This is a computational look at a 78-residue minibinder designed against the GrpB family protein from uncultured Campylobacter sp.

Target sequence: MSNKLLSMSLQELWRLFPIRLVPHDPRWGEYFRQEREILRGLLQDHGEIKIHHIGSTAVRGIWAKPIVDILIECSDIAAAKQRLIEAGYLVMSEKGSRCSLNKGYTEAGFAERVFHVHLRNFGDADEIFFRDFLRANADIAERY

Starting binder: ESAIVRALKLMREAAKKEAKKLLDKLEKEGKLSDEEFVRYIEAAEAIDDEDELYDFIFKFMELLEKNGMSEEFRKIFQ

Folding the sequences together gives this model.
Amino acid sequence: MSNKLLSMSLQELWRLFPIRLVPHDPRWGEYFRQEREILRGLLQDHGEIKIHHIGSTAVRGIWAKPIVDILIECSDIAAAKQRLIEAGYLVMSEKGSRCSLNKGYTEAGFAERVFHVHLRNFGDADEIFFRDFLRANADIAERY
Amino acid sequence: ESAIVRALKLMREAAKKEAKKLLDKLEKEGKLSDEEFVRYIEAAEAIDDEDELYDFIFKFMELLEKNGMSEEFRKIFQ
């Protein structure tokens, strides 16, 4: 018996996981704060960690994909990865020491709360500056 | 590999294929510099996860809007 997702057409899959921009939703900040506390609990034995809301959902007043991006600076990325996998995150990619995972991609499509978590070494967090830069460029991009 | 991961991979590969087709069309119509063509082709080929896919899609949609071709790409996602 084949998995339901794998028997779907590409058109049906795009309906489950649409790529779209939506107006800013203030609930994204709350989703971040709630997930941040869950992540702190999962990683409580990892020593010092820093958890940041990044990406377009962290910027008021611009259109964004409805996926909350979270950047975590930590010292043992492999151990953090395993804890997130055990908690139900799926690995999206690994490049060098960086690892990115998602939560909220389900067999019924996107959940109400969708997260991309980026595990990074301390100092590998230029996304904060890129967030600020994207605010200026997102105003331009949003007008296309 | 979970079915979700496999489904996401199929979706990414389909989007890359269609993007390359539209890039070839833009090049044949003289609407891209050589530098732009190479840049977008390499970006499409480098897509390896959903973050890279979304970043590419939004940049590529800007290019397509400028050239009146955005509807051809959007219908893949309908």

Everything below is computed, not measured: the structures are models, and each outcome reflects how a structure prediction model rates the interface, not a laboratory assay.

What happens if we change alanine 3 to leucine, near the start of the binder's first helix?

Result: the mutant is predicted to bind about as well as the starting design, which stays the working design. Ala3 rests against the target's Asn3 and Leu6. Leu3 keeps Leu6 and swaps Asn3 for Ser2. Nearby contacts shuffle too, with binder Ala7 moving from the target's Leu13 to its Leu5. The larger greasy side chain probably adds little because it meets much the same small patch.

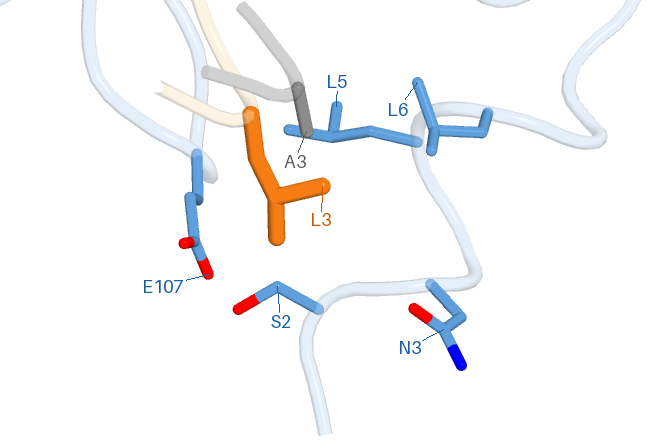
Alanine 3 to leucine, with the old side chain in gray, the new one in orange and target residues Ser2, Asn3, Leu5, Leu6 and Glu107 in blue. The close-ups each come from a single predicted structure, whose polar contacts are dashed; the discussion ignores those that don't recur across predictions.

Next, helix 3: what does changing isoleucine 57 to histidine do?

Result: this change is predicted to boost binding, and the mutant becomes the working design. The contacts don't say why. Ile57 packs against the target's Ile19, and His57 does the same, with no new partner. Giving up a purely greasy side chain beside a greasy residue would not usually look promising, so the gain is best taken as a prediction without a clear cause.

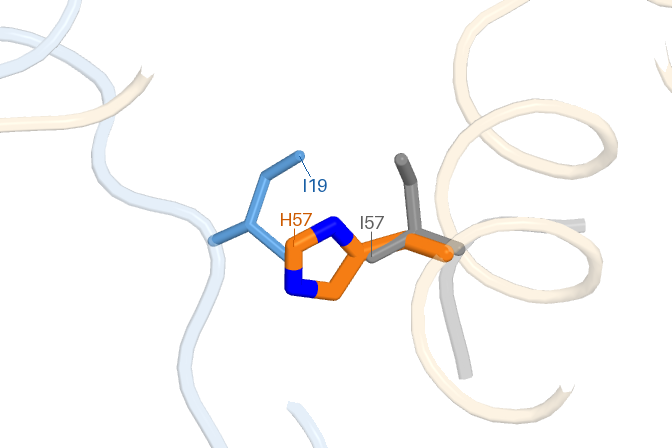
Isoleucine 57 to histidine, beside the target's Ile19.

Can helix 1 take more bulk if we change alanine 14 to isoleucine?

Result: the mutant is predicted to diminish binding, so the working design keeps Ala14. Both side chains touch the same target residue, Leu10. Greasy against greasy is sound chemistry, so polarity is not the issue. The likelier problem is size: alanine already fills the available room, and isoleucine brings a bulkier, branched side chain to the same spot.

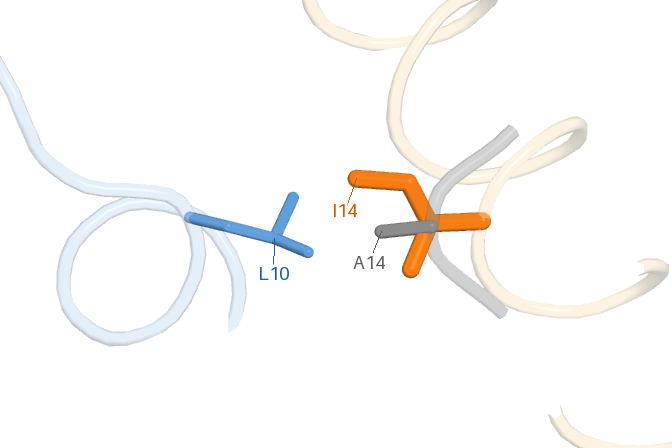
Alanine 14 to isoleucine, facing the target's Leu10.

What if tyrosine 54, in helix 3, is changed to aspartate?

Result: the complex is predicted to be strongly destabilized, and the working design is unchanged. Tyr54 does several jobs: its side chain hydrogen-bonds to the backbone of the target's Pro18 and packs on Ile19, Lys65 and Ile67. Asp54 has only loose contact with Ser56, Lys65 and Arg135. Its negative charge might be expected to suit those last two, but it is probably too small and too polar to replace a broad aromatic ring. Nearby, binder Asp51 also loses its salt bridge to Lys65.

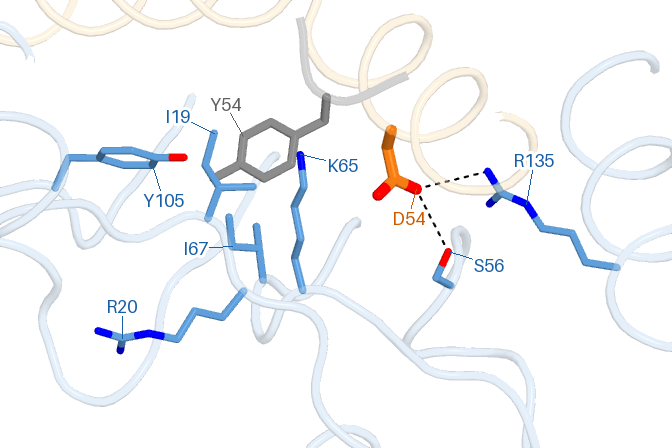
Tyrosine 54 to aspartate, with the target's Ile19, Arg20, Ser56, Lys65, Ile67, Tyr105 and Arg135.

Back at the start of helix 1, how does changing alanine 3 to lysine compare with the earlier leucine?

Result: the lysine mutant is predicted to diminish binding, and the working design keeps Ala3. Alanine packs on the target's Leu6, while Lys3 hovers near Ser2, Asn3, Leu5, Leu6 and Glu107 without settling firmly on any of them. Leucine was tolerated here, so length alone is unlikely to be the fault. More plausibly, a charged chain is a poor neighbor for the leucines, and the nearby Glu107 doesn't make up for it.

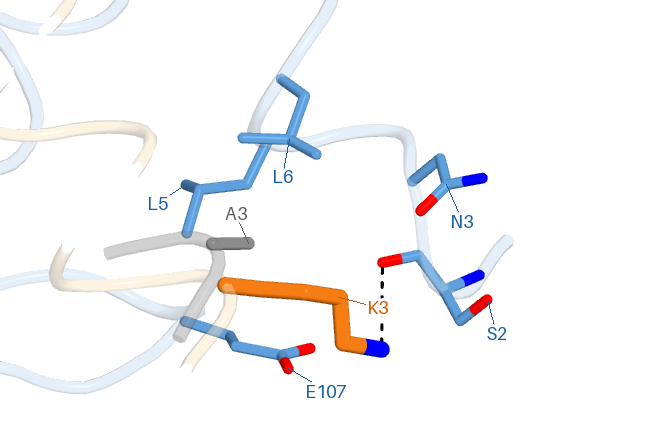
Alanine 3 to lysine, near the target's Ser2, Asn3, Leu5, Leu6 and Glu107.

Would an aromatic ring do better in helix 3, changing leucine 53 to phenylalanine?

Result: no, the change is predicted to destabilize the complex, and Leu53 stays. Leucine packs on both Trp14 and Ile19 of the target, whereas Phe53 keeps only Ile19. His57 picks up Trp14 in this mutant, but Asp51 loses its salt bridge to Lys65. Both side chains are greasy, so the bulk and shape of the ring are the likelier cause: it seems to fit this spot less well than leucine.

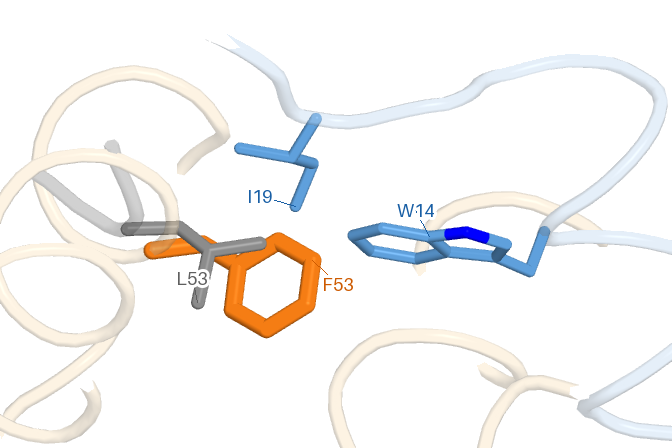
Leucine 53 to phenylalanine, beside the target's Trp14 and Ile19.

The same swap can be tried in helix 1: what follows from changing leucine 8 to phenylalanine?

Result: binding is predicted to diminish, and the working design keeps Leu8. The contact list gives no explanation, since both side chains pack on the target's Phe17 and Tyr105. A ring next to two aromatic residues sounds attractive, yet the model doesn't reward it. The extra bulk may be hard to accommodate, though that is only a guess.

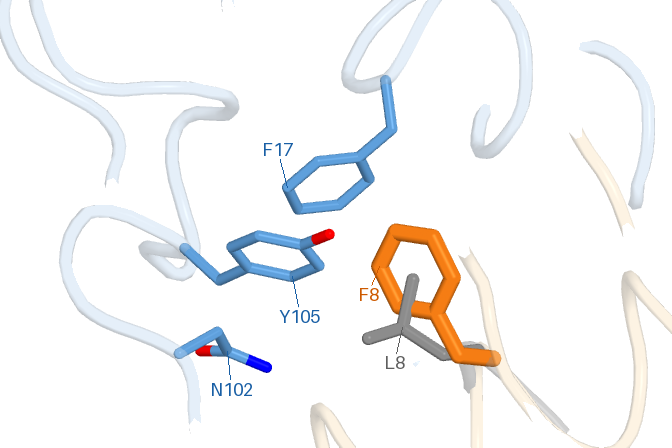
Leucine 8 to phenylalanine, with the target's Phe17, Asn102 and Tyr105.

One turn further along helix 1, what does changing methionine 11 to phenylalanine do?

Result: this mutant is predicted to diminish binding severely, and Met11 remains. Methionine packs on the target's Leu13, Trp14 and Phe17. Phe11 holds on to Leu13 and Trp14 but trades Phe17 for Leu10. Elsewhere, Ala3 loses Leu6 and Leu53 loses Ile19. A slim, flexible methionine can probably thread among these large side chains in a way that a rigid ring can't.

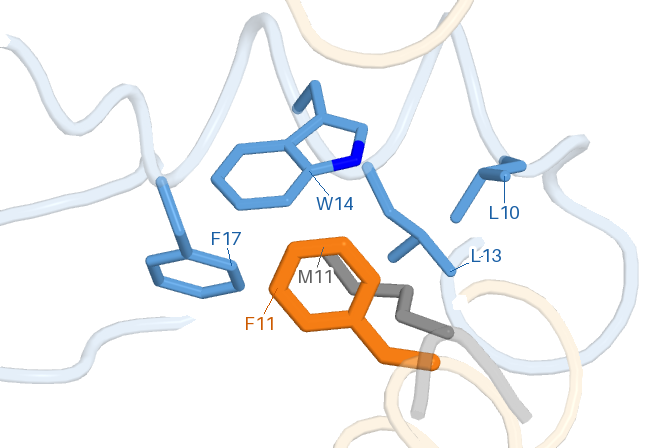
Methionine 11 to phenylalanine, among the target's Leu10, Leu13, Trp14 and Phe17.

Now a small, polar substitution: what happens on changing alanine 15 to serine, still in helix 1?

Result: the change is predicted to stabilize the complex, and the working design now carries Ser15 along with His57. Ala15 simply packs on the target's Trp14, while Ser15 hydrogen-bonds to it. Serine is barely larger than alanine, so it plausibly adds a polar contact without crowding. Other contacts shift as well: the side chains of Arg12 and Tyr54 gain hydrogen bonds to the backbone of Met92 and Phe17, while Ala3 and Ala7 each lose a leucine contact.

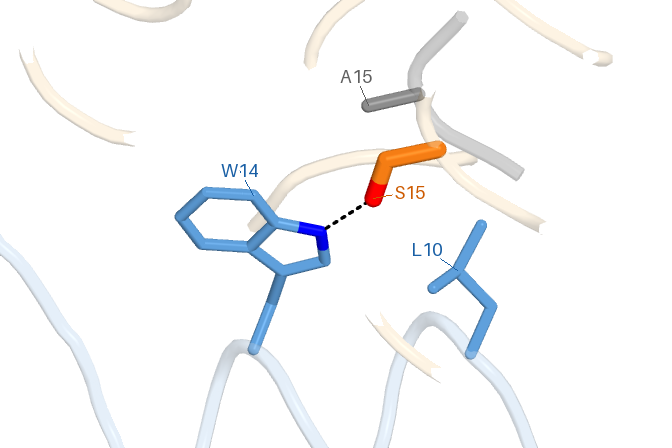
Alanine 15 to serine, near the target's Leu10 and Trp14.

Does length matter when the charge stays the same, as in changing glutamate 50 to aspartate at the start of helix 3?

Result: apparently a great deal, as this mutant is predicted to destabilize the complex strongly. The working design keeps Glu50. Glutamate packs on the target's Met92 and Tyr105, and Asp50 retains only Met92. With the charge preserved, the shorter reach is the natural suspect. Contacts further away weaken too, including the Arg12 hydrogen bond to the backbone of Met92.

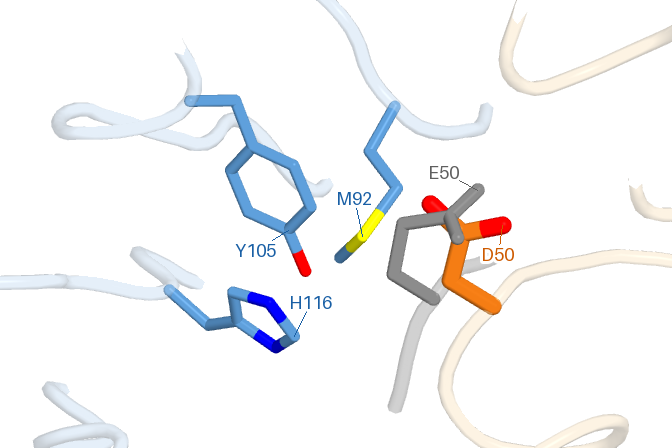
Glutamate 50 to aspartate, with the target's Met92, Tyr105 and His116.

What about a residue that faces away from the target, changing serine 70 to glycine in helix 4?

Result: predicted binding is essentially unchanged, so the working design stays as it is. Neither Ser70 nor Gly70 makes a steady contact with the target, which probably explains the small effect. Two contacts elsewhere do disappear, the Arg12 hydrogen bond to Met92 and the Asp51 salt bridge to Lys65, yet the overall prediction hardly moves.

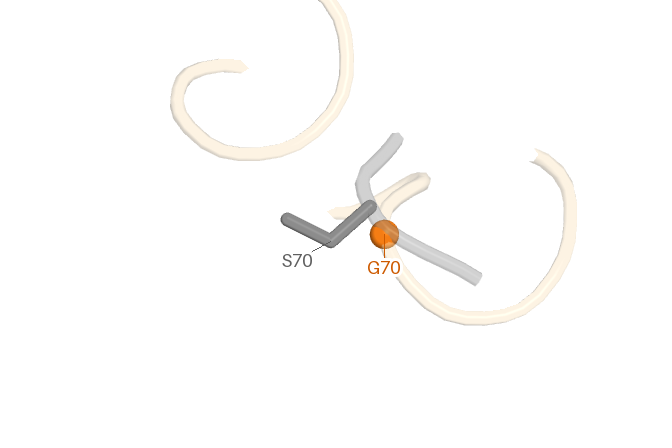
Serine 70 to glycine, with no target residue close enough to be drawn.

Can an aromatic residue stand in for a charged one if we change aspartate 51 to tyrosine in helix 3?

Result: the mutant is predicted to bind about as well as the working design, which keeps Asp51. The chemistry changes a lot. Asp51 forms a salt bridge with the target's Lys65 and hydrogen bonds with His116 and His118, but sits close to the like-charged Asp69. Tyr51 packs on Asp69 and His118 and hydrogen-bonds to Arg135. Losing the salt bridge may be offset by the new contacts and by relief from the like charge.

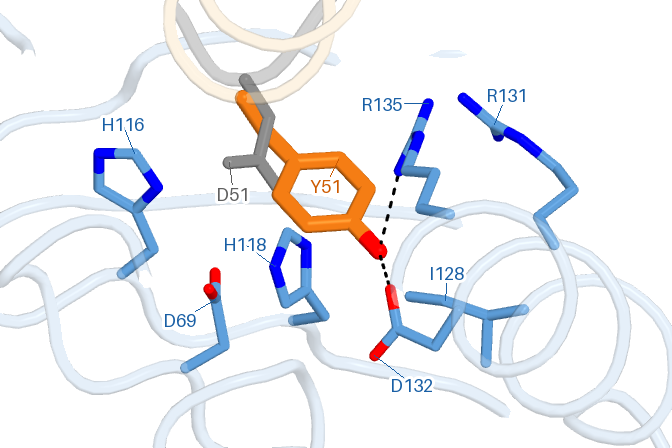
Aspartate 51 to tyrosine, with the target's Asp69, His116, His118, Ile128, Arg131, Asp132 and Arg135.

Position 57 comes up again: what does changing histidine 57 to methionine do?

Result: this change is predicted to boost binding further, and the working design now carries Ser15 and Met57. Both side chains pack on the target's Trp14 and Ile19, so the gain isn't visible in the direct contacts. Methionine's greasy, flexible chain may suit these two neighbors better than histidine. Greasiness can't be the whole story, though, since the original isoleucine was greasy too and ranked below histidine. Methionine is also longer and unbranched.

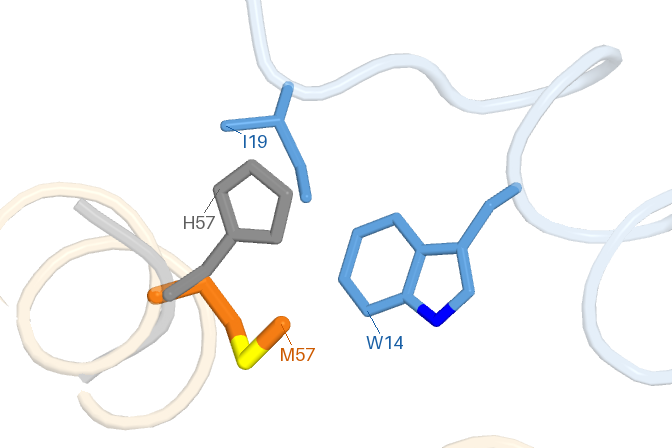
Histidine 57 to methionine, beside the target's Trp14 and Ile19.

Alanine 14 did not take isoleucine well, so how does changing alanine 14 to tyrosine turn out?

Result: the complex is predicted to be strongly destabilized, and Ala14 stays. Tyr14 still packs on the target's Leu10, as alanine does, but around it Val5 and Lys9 lose Met92, and Ala7 loses Leu6. Isoleucine was predicted to hurt and the larger tyrosine hurts more, which fits the idea of a position with little spare room.

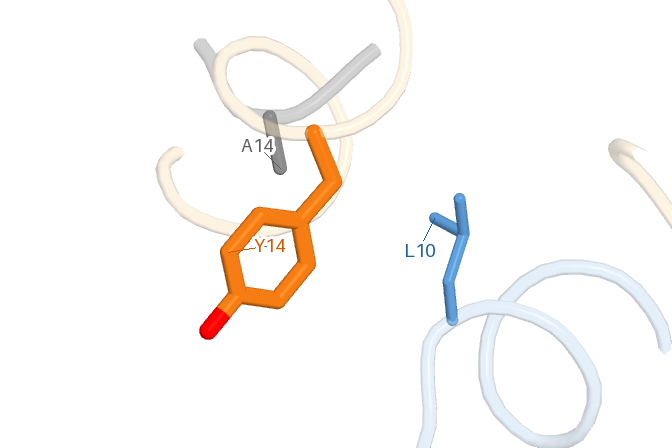
Alanine 14 to tyrosine, facing the target's Leu10.

If phenylalanine was a poor fit at position 53, is something smaller better, changing leucine 53 to valine?

Result: no, binding is predicted to diminish sharply, and the working design keeps Leu53. Leucine packs on the target's Trp14, while Val53 loses that contact and only grazes Ile19. Asp49 and Asp51 gain hydrogen bonds to Ser93 and His116, but these don't compensate. Valine is probably too short to reach the tryptophan properly.

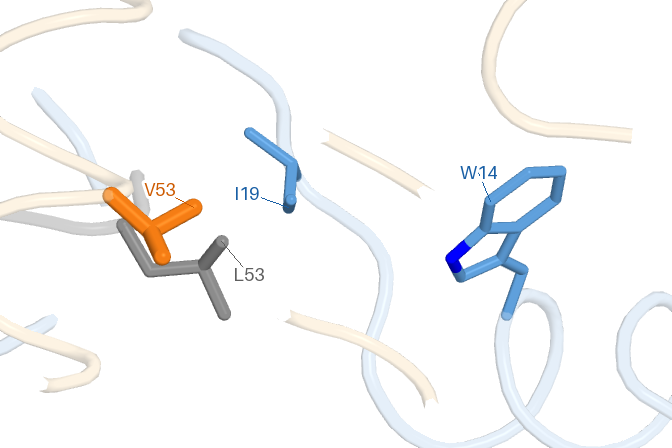
Leucine 53 to valine, beside the target's Trp14 and Ile19.

Finally, in helix 4, how much does a single carbon count when changing isoleucine 76 to valine?

Result: enough to matter, as the mutant is predicted to diminish binding, and Ile76 is retained. In the working design, residue 76 shares a backbone-to-backbone hydrogen bond with the target's Gln11. In the mutant that bond is gone, and Val76 sits only loosely near Leu10, Gln11 and Trp14. The smaller side chain may hold this end of the helix less snugly.

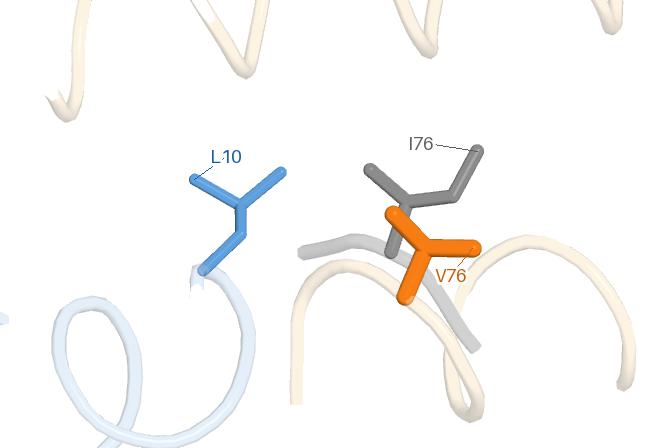
Isoleucine 76 to valine, near the target's Leu10.

The best design overall is therefore the starting binder with two differences, serine at 15 and methionine at 57. It is predicted to bind far better than the starting design.

Final binder: ESAIVRALKLMREASKKEAKKLLDKLEKEGKLSDEEFVRYIEAAEAIDDEDELYDFMFKFMELLEKNGMSEEFRKIFQ

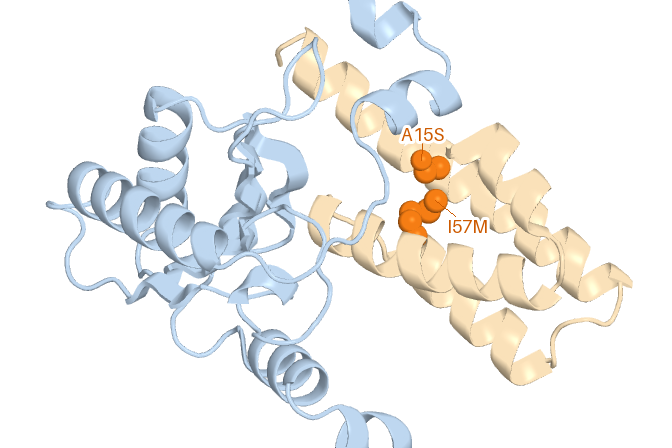
The whole final complex, target in pale blue and binder in pale orange, with the changed side chains at positions 15 and 57 as orange spheres.

What does this target want from a binder? The predictions favor a greasy core with closely matched sizes, built around the target's Leu10, Leu13, Trp14, Phe17 and Ile19. Helix 1 should offer leucine at 8 and methionine at 11, since phenylalanine is predicted to hurt at both. Position 14 should stay small. Position 15 favors serine, small and able to hydrogen-bond to Trp14. Position 3 is more forgiving of a greasy residue than of lysine.

In helix 3, leucine suits position 53 better than either the bulkier phenylalanine or the shorter valine. Tyrosine 54 earns its place by combining an aromatic surface with a hydrogen bond, and aspartate is a poor substitute. Position 57 favors methionine over histidine, and histidine over isoleucine, though the contacts don't fully explain that order. In helix 4, isoleucine at 76 is preferred to valine.

Around the edge, glutamate 50 needs its full length. Position 51 is more flexible: aspartate pairs with Lys65, but tyrosine is predicted to do about as well. In the final model Asp55 also pairs with Arg131 and Arg135, though no change tested that residue.

The things to avoid are bulk where alanine sits against Leu10, rings forced in place of leucine or methionine, and trimmed side chains where reach matters. Many of these changes also shifted contacts elsewhere, so the reasons remain inferences, and whether any of these designs really binds is still unknown.